# Minibinder design against an ATP-dependent zinc protease

The target was an ATP-dependent zinc protease, or possibly one domain of it, from Candidatus Woesearchaeota archaeon.

Target sequence: MKRPTIGLSEKVKIQGREVAAKVDTGASRCSIDLNLAAVLHLGPIIGIRDYRNAHGTTTRPVIRAKLEVGGKRFNAIFNVVDRKRLKYKVLIGESIIRRGKFIIDPIRK

Starting minibinder: LEEMYEEIKKAYAKLRAAKTKEERREVQSELLRLIHAFVKVLDELAKLSPSSKAEANSWYKRLRKLIKEDHAKMEAKAAQ

Folding the sequences together gives this model.
């Protein structure tokens, strides 16, 4: 039984809408850009949670959304954060990488 | 801060009153933007001083309670 392979970036679907996502083994959970989440009308907000990084702690709203990545479908939890200045509006975190049993190939296009 | 919190409460009231999927979708997007903006302000407030951090923590607690209460109200309505 072979584990599916994904790259460092992938086309994913969020609630049926195709977007480019960064695959990030350094993030425990998924993230989605505020504007994209609002355009897709994601909700309800299920809470607010603290997120730590090198610059300190931020608090972010949390939602669930249908995610398709690597040929697999998930009901995934996303924190909502302003990513308007970043290339990738969606980040795929470690929890989804584990749940999908993905192998990550850093030279995959 | 109090004005931003009141806007969030108004948006939740609109969500409970919404009669169509489209109304609910629009209000959900509004809520997302309002709550994101509010917690961003609270994050900055929490950095200014110990008393400002205590104030921000009080607001986080109030917001968490509001979110939880709205979920309870919406679940009760859906069960009817």
């Amino acid at each position: 039984m072979k584990r599916p392979t994904i790259g460092l970036s992938e086309k994913v679907k969020i609630q049926g809408r195709e977007v480019a996502a960064k695959v990030d083994t350094g993030a425990s959970r998924c993230s989605i850009d505020l504007n994209l989440a609002a355009v897709l009308h994601l909700g309800p907000i299920i809470g607010i949670r603290d997120y730590r990084n090198a610059h300190g702690t931020t608090t972010r709203p949390v939602i669930r959304a249908k995610l398709e990545v690597g040929g697999k479908r998930f009901n995934a939890i996303f924190n909502v954060v302003d990513r308007k200045r970043l290339k990738y509006k969606v980040l795929i975190g470690e929890s989804i990488i584990r749940r999908g049993k993905f192998i990550i190939d850093p030279i995959r296009k | 801060l109090e004005e931003m919190y009141e806007e969030i409460k108004k948006a939740y009231a609109k969500l409970r009153a919404a009669k169509t999927k489209e109304e609910r979708r629009e209000v959900q997007s509004e809520l997302l933007r309002l709550i994101h903006a509010f917690v961003k302000v609270l994050d900055e407030l929490a950095k200014l001083s110990p008393s400002s951090k205590a104030e921000a923590n009080s607001w986080y607690k109030r917001l968490r309670k509001l979110i939880k209460e709205d979920h309870a109200k919406m679940e009760a309505k859906a069960a009817q």

Every structure and outcome here was computed, and no binding was measured.

## Mutant 1

Making R25L + Q28H + L32N in the starting binder, the first parent, sharply lowered predicted binding. Binder L32 had nestled among target L34, A37, I45, P61 and V80. Asparagine kept only I45 and hydrogen-bonded to the target's L42 backbone, probably a poor trade in a hydrophobic patch. Binder positions 25 and 29 also lost hydrogen bonds to target H41.

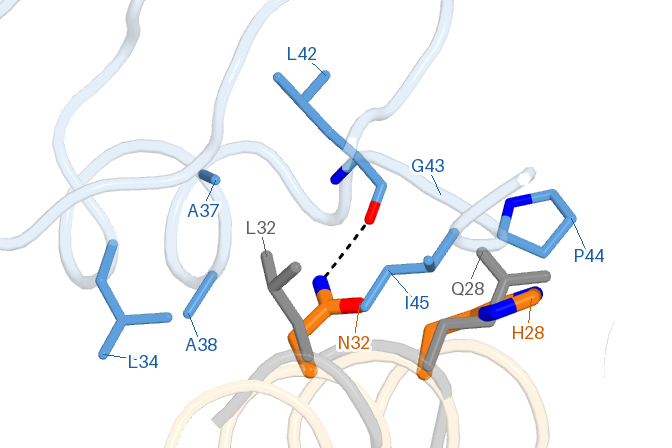
L32N and Q28H near target L34, L42, P44 and I45, with old side chains gray, new ones orange and target residues blue. Throughout, dashed lines are the polar contacts of just the one model drawn; the description keeps to bonds found in a majority of the models.

## Mutant 2

L31A + H36F + Y60K + H71Q was predicted to be a better binder and became the parent. On helix 2, F36 extended histidine's contacts with target L34 and P61 to V80 and V81. On helix 3, K60 added a salt bridge to target D50, a hydrogen bond to T59 and contact with I48. Both plausibly helped, though neither was tested alone. Binder A31 and Q71 only grazed the target.

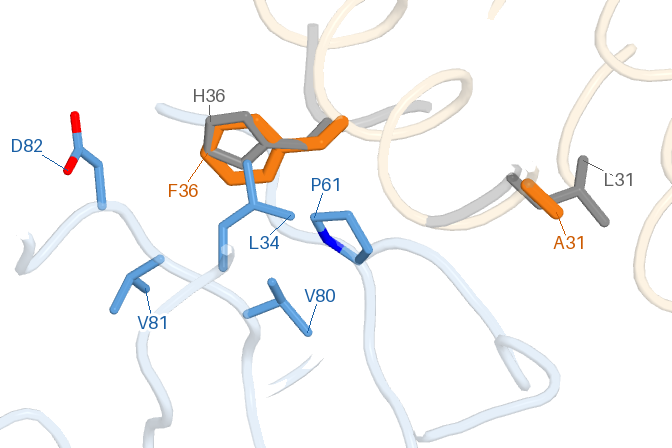
H36F and L31A with target L34, P61, V80 and V81.

## Mutant 3

Y12F + E26Q + F36I + D43N came out much looser than the parent in the prediction. The smaller, branched I36 no longer reached target P61 or V81, suggesting that it underfilled the patch. Binder N43 kept the hydrogen bond to the target's T59 backbone but exchanged the one to its side chain for T58.

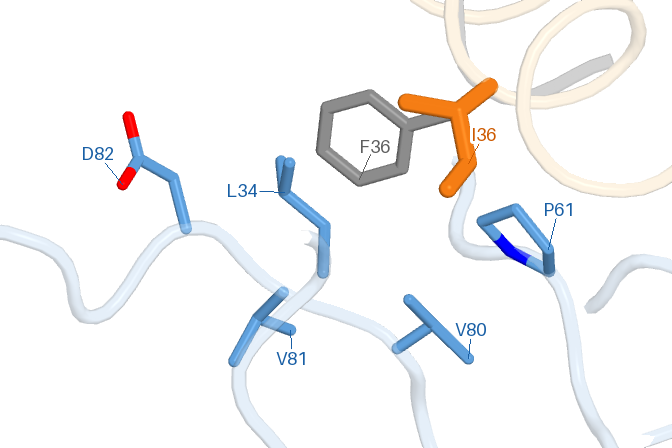
F36I with target L34, P61, V80 and V81.

## Mutant 4

One would have expected Y12S + F36Y + K60R + I67M to bind more weakly than the parent. Binder Y36 retained phenylalanine's contacts and added a hydrogen bond to the target's D82 backbone. R60, though still positive, lost the salt bridge to target D50, and binder D43 lost part of its hold on T59. These losses may have outweighed the new bond.

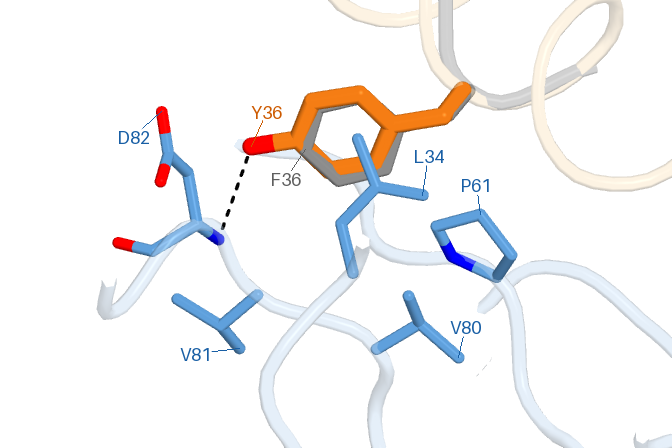
F36Y with target L34, P61, V81 and D82.

## Mutant 5

E26S + I35Y + K60Y + Q71V probably bound far less strongly, according to the prediction. Restoring tyrosine at binder position 60 removed the D50 salt bridge, the T59 hydrogen bond and the I48 contact from the target interface. Binder Y35 touched target I45 but no longer P61. Either replacement could have contributed.

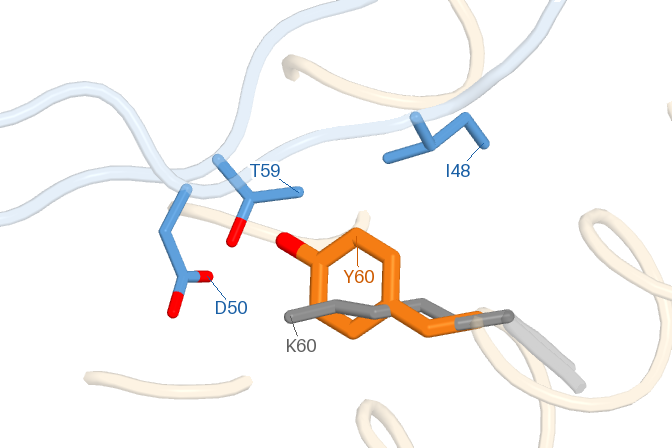
K60Y with target I48, D50 and T59.

## Mutant 6

R33T + I35V + D43P was expected to bind about as well as the parent, which was retained. Binder V35 preserved the contacts with target I45 and P61. T33 gave up a hydrogen bond to target N35, while P43 lay against target T57, T58 and T59 without aspartate's hydrogen bonds. Those bonds seemed dispensable in this combination.

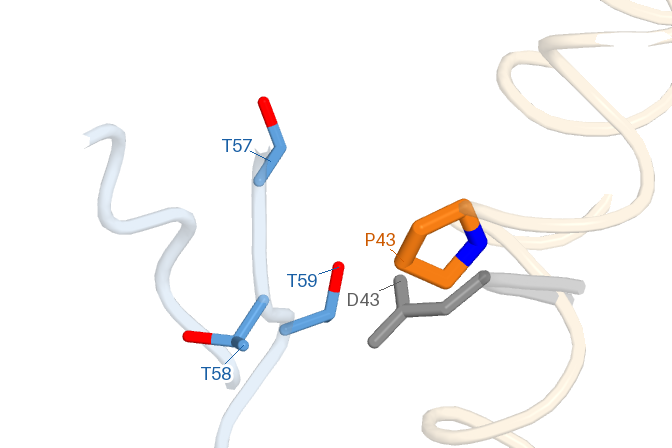
D43P with target T57, T58 and T59.

## Mutant 7

With R25F + S29L + K60Y, predicted binding fell steeply. Binder F25 and L29 lost hydrogen bonds to target H41, and L29 also lost serine's bond to the A38 backbone. Y60 again lacked the salt bridge, and binder I35 and F36 left target P61. Nonpolar contact apparently did not compensate.

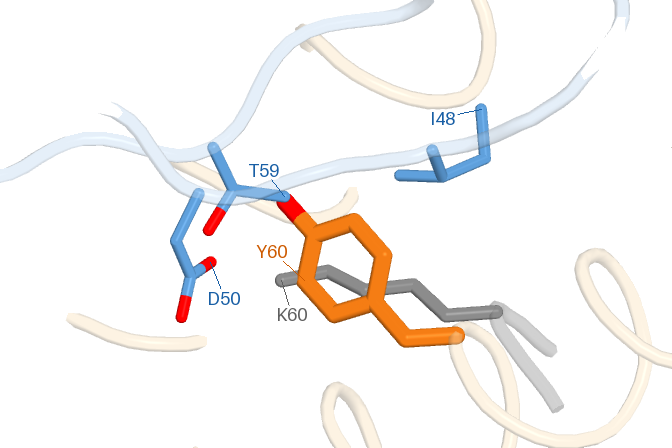
K60Y beside target I48, D50 and T59.

## Mutant 8

S29Y + F36Y + I67M + Q71L was modelled as a worse binder. Binder Y36 again bonded to the target's D82 backbone, but Y29 lost serine's hydrogen bonds to target A38 and H41, and M67 left target I45 and I46. Because F36Y and I67M always appeared together, their effects could not be separated.

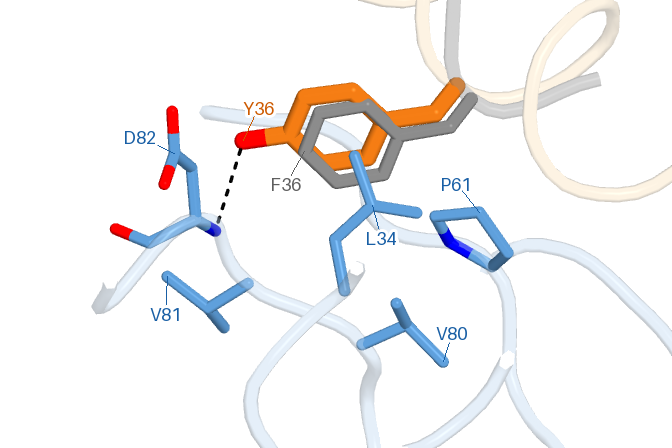
F36Y beside target V80, V81 and D82.

## Mutant 9

Q28N + I35E + L63F was roughly on par with the parent in predicted binding and was not kept. Binder N28 shifted its hydrogen bond from the target's G43 backbone to that of H41. E35 lost target P61, while the larger F63 reached I45 as well as I48, perhaps offsetting the loss.

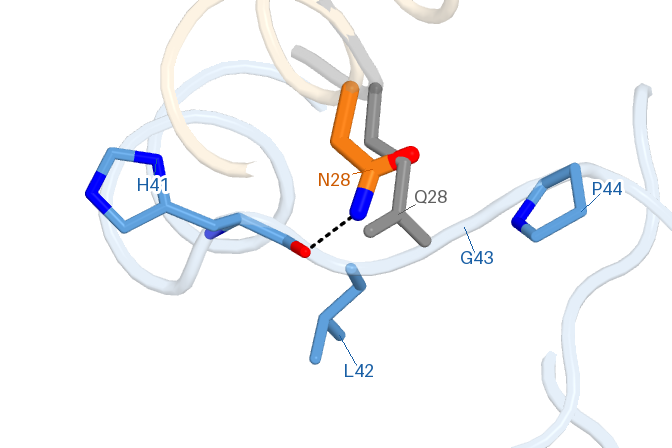
Q28N with target H41, L42 and G43.

## Mutant 10

E26K + K60L + R64F was expected to bind much more weakly. Binder K60 and R64 had both formed salt bridges with target D50, and their uncharged replacements could form none. F64 also lost the hydrogen bond to the target's I48 backbone and merely brushed G47. This suggested that helix 3 needed positive charge opposite D50.

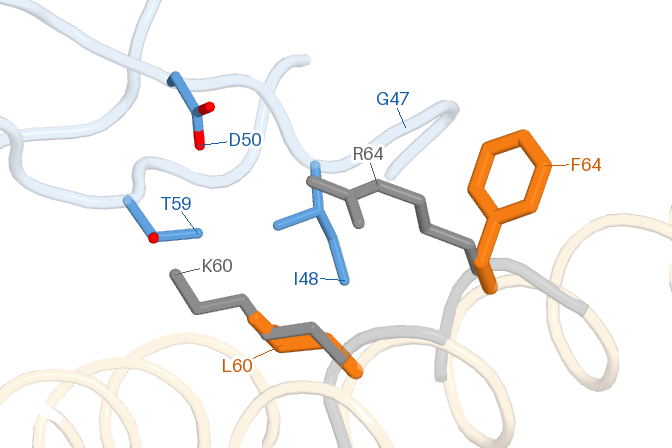
K60L and R64F with target G47, I48, D50 and T59.

## Mutant 11

L32V + F36W + D43I + K60T gave far weaker modelled binding. The shorter V32 kept only target I45, losing L34, A37 and V80. Binder W36 traded target V81 for D82, while I43 and T60 lost their polar bonds and made only faint contact. With both hydrophobic and polar contacts eroded, no single cause stood out.

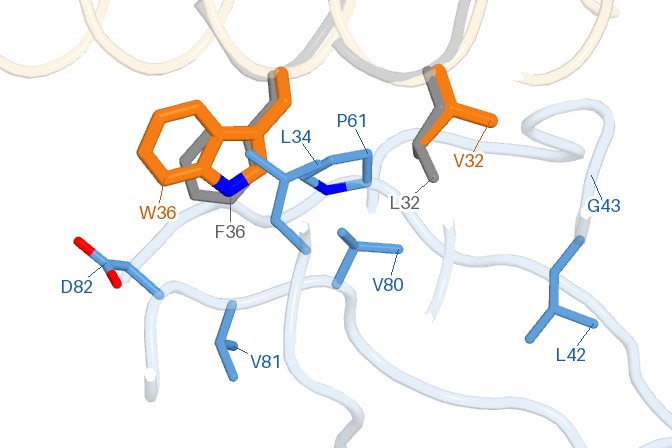
F36W and L32V with target L34, P61, V80 and D82.

## Mutant 12

By prediction, Q28N + R33K + K60L should have bound less tightly than the parent. Binder L60 kept target I48 but lost D50 and T59, and K33 dropped the hydrogen bond to target N35. Since mutant 9 had tolerated Q28N and mutant 6 the loss of the N35 bond, K60L was the likeliest cause.

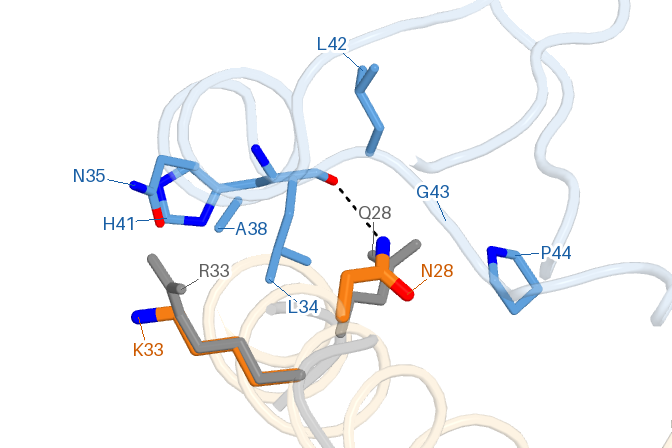
Q28N and R33K with target N35, A38, H41 and G43.

## Mutant 13

Introducing R25Q + A31L + I35R + L45H greatly reduced predicted binding. Binder R35 lost target P61 and put a charge beside hydrophobic I45, although mutant 9 had tolerated glutamate there. Q25 kept its contacts, and binder L31 and H45 had no lasting ones. The contacts did not explain so large a drop.

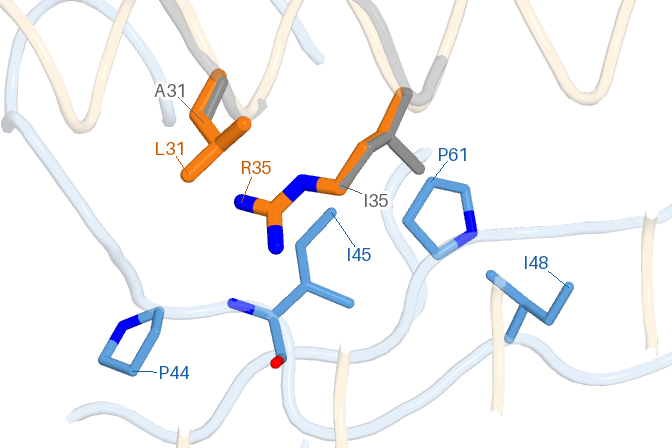
I35R and A31L with target I45, I48 and P61.

## Mutant 14

V27I + V41A + W59Y + Q71H was computed to be a roughly neutral change, so the parent stood. The first three replacements lay outside the interface. Binder H71 touched target I46 and hydrogen-bonded to the I45 backbone, with no evident net benefit.

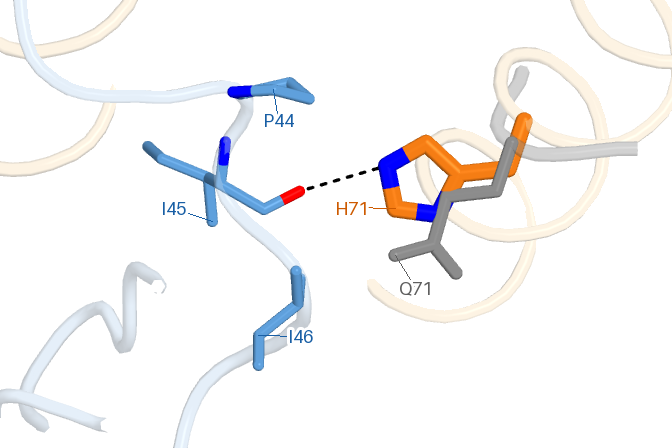
Q71H with target P44, I45 and I46.

## Mutant 15

K14R + R25G + Q28L + A46G was predicted to be tighter than the parent and replaced it. Binder L28 exchanged glutamine's hydrogen bond to the target's G43 backbone for nonpolar contact with L42 and I45, and L32 regained target P61. This may have outweighed the hydrogen bonds to target H41 lost at binder positions 25 and 29. Binder R14 and G46 made no persistent contact.

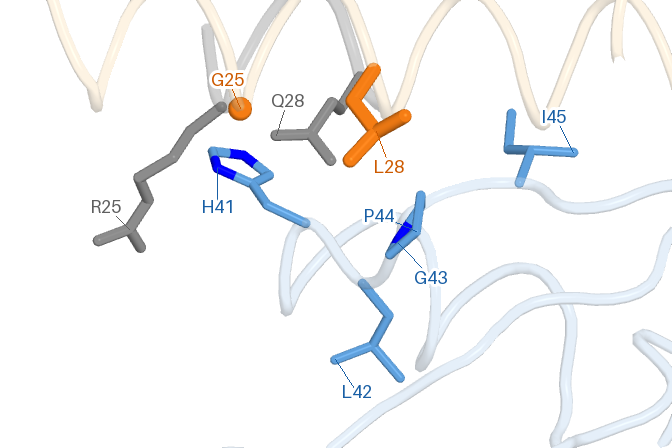
Q28L and R25G with target H41, L42, G43 and I45.

## Mutant 16

V39T + D70E + M74L was expected to bind more tightly and became the new parent. Threonine, similar in shape to valine but bearing a hydroxyl, left target I48 and hydrogen-bonded to the T59 backbone, as binder K40 now did too. These bonds plausibly helped, despite R64 losing its salt bridge to target D50. Binder E70 and L74 lay off the interface, but indirect effects remained possible.

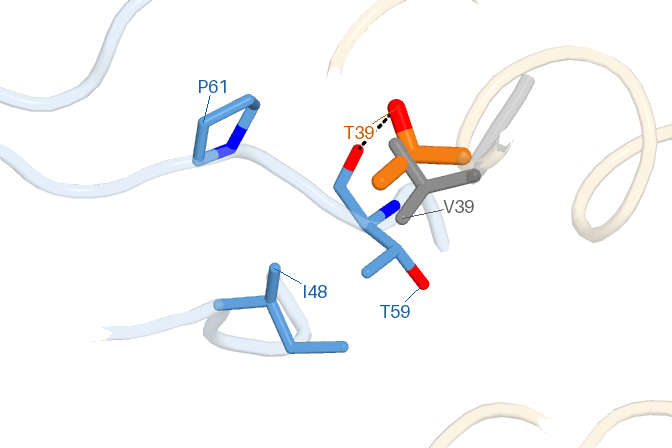
V39T with target I48, T59 and P61.

## Mutant 17

Y12R + E26D + L32F + R33K probably bound far less strongly, as modelled. Binder F32 reached target I63 but lost P61, and K33 no longer bonded to target N35. Binder L28 left target I45, and T39 lost its bond to the T59 backbone. The bulkier ring may have displaced helix 2, which R12's new bond to the target's I45 backbone evidently did not offset.

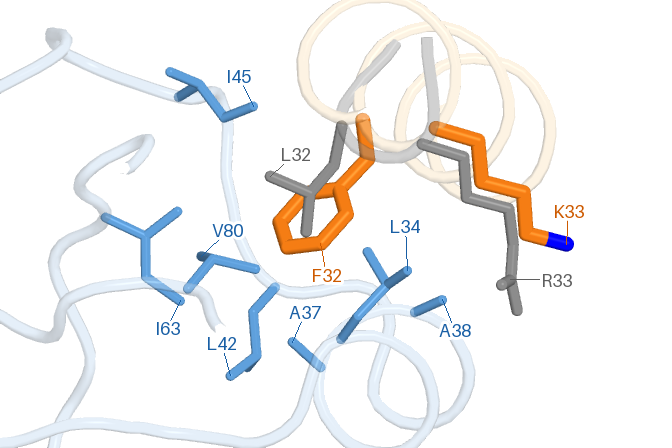
L32F and R33K with target L34, A38, I45 and I63.

## Mutant 18

L28R + I35F + F36M + R64L was expected to bind less tightly than the parent. Binder F35 and M36 preserved the earlier contacts, but R28 shifted from target I45 to the H41–G43 loop, and L64 lost the bond to the target's I48 backbone. Binder L32 also lost target L34, I45 and P61, suggesting a disturbed hydrophobic center.

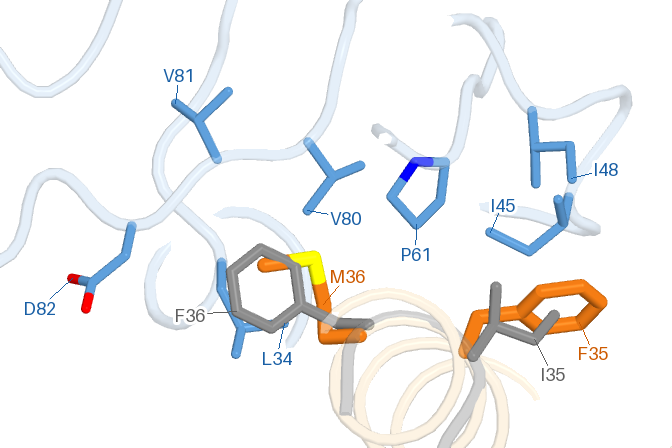
F36M and I35F with target L34, I45, P61 and V80.

## Mutant 19

With E22M + S29A + F36Q + R64F, predicted binding went down. The polar Q36 lost target V80 and V81. Binder A29 and F64 lost hydrogen bonds to the target backbone at A38 and I48, respectively, and K40 lost its bond to T59. Any of these could have mattered.

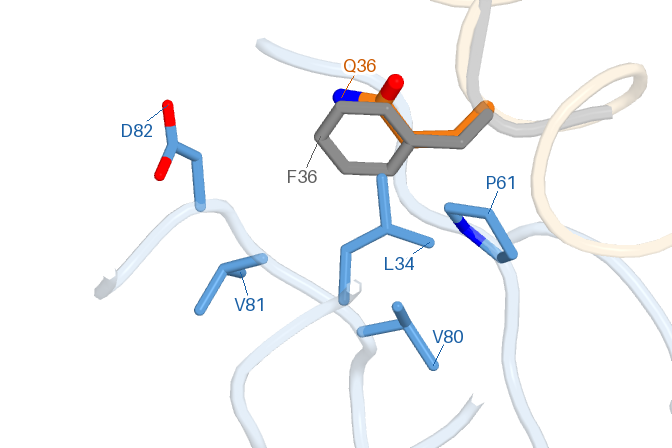
F36Q with target L34, P61, V80 and V81.

## The final design

The best design was mutant 16, which also carried the replacements from mutants 2 and 15. It was predicted to bind far better than the starting minibinder, with a confidently modelled interface.

Final sequence: LEEMYEEIKKAYARLRAAKTKEERGEVLSEALRLIFAFTKVLDELGKLSPSSKAEANSWKKRLRKLIKEEQAKLEAKAAQ

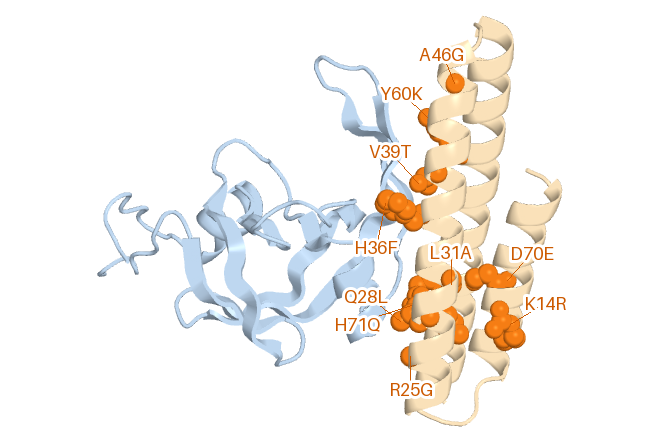
The final complex, with the target pale blue, the binder pale orange and side chains that differ from the start as orange spheres.

## What this target wants

The predictions favored a hydrophobic face on binder helix 2, with L32 and F36 covering the patch around target L34, P61 and V80, and L28 and I35 against I45. Position 35 was more forgiving, accepting valine or glutamate in neutral mutants. On helix 3, L63 and I67 covered the target's I45–I48 stretch.

Around that center, they favored small hydroxyl side chains, S29 and T39, bonded to the target backbone at A38 and T59. They also favored K60 for target D50 and T59, and R64 for the I48 backbone. The hydrogen bonds from binder positions 25, 33 and 43 appeared less essential.

The predictions argued against making position 32 polar, shorter or aromatic, giving up phenylalanine at 36 or serine at 29, replacing K60 even with arginine, and making position 64 nonpolar. Because every mutant combined several replacements, these preferences remained inferences.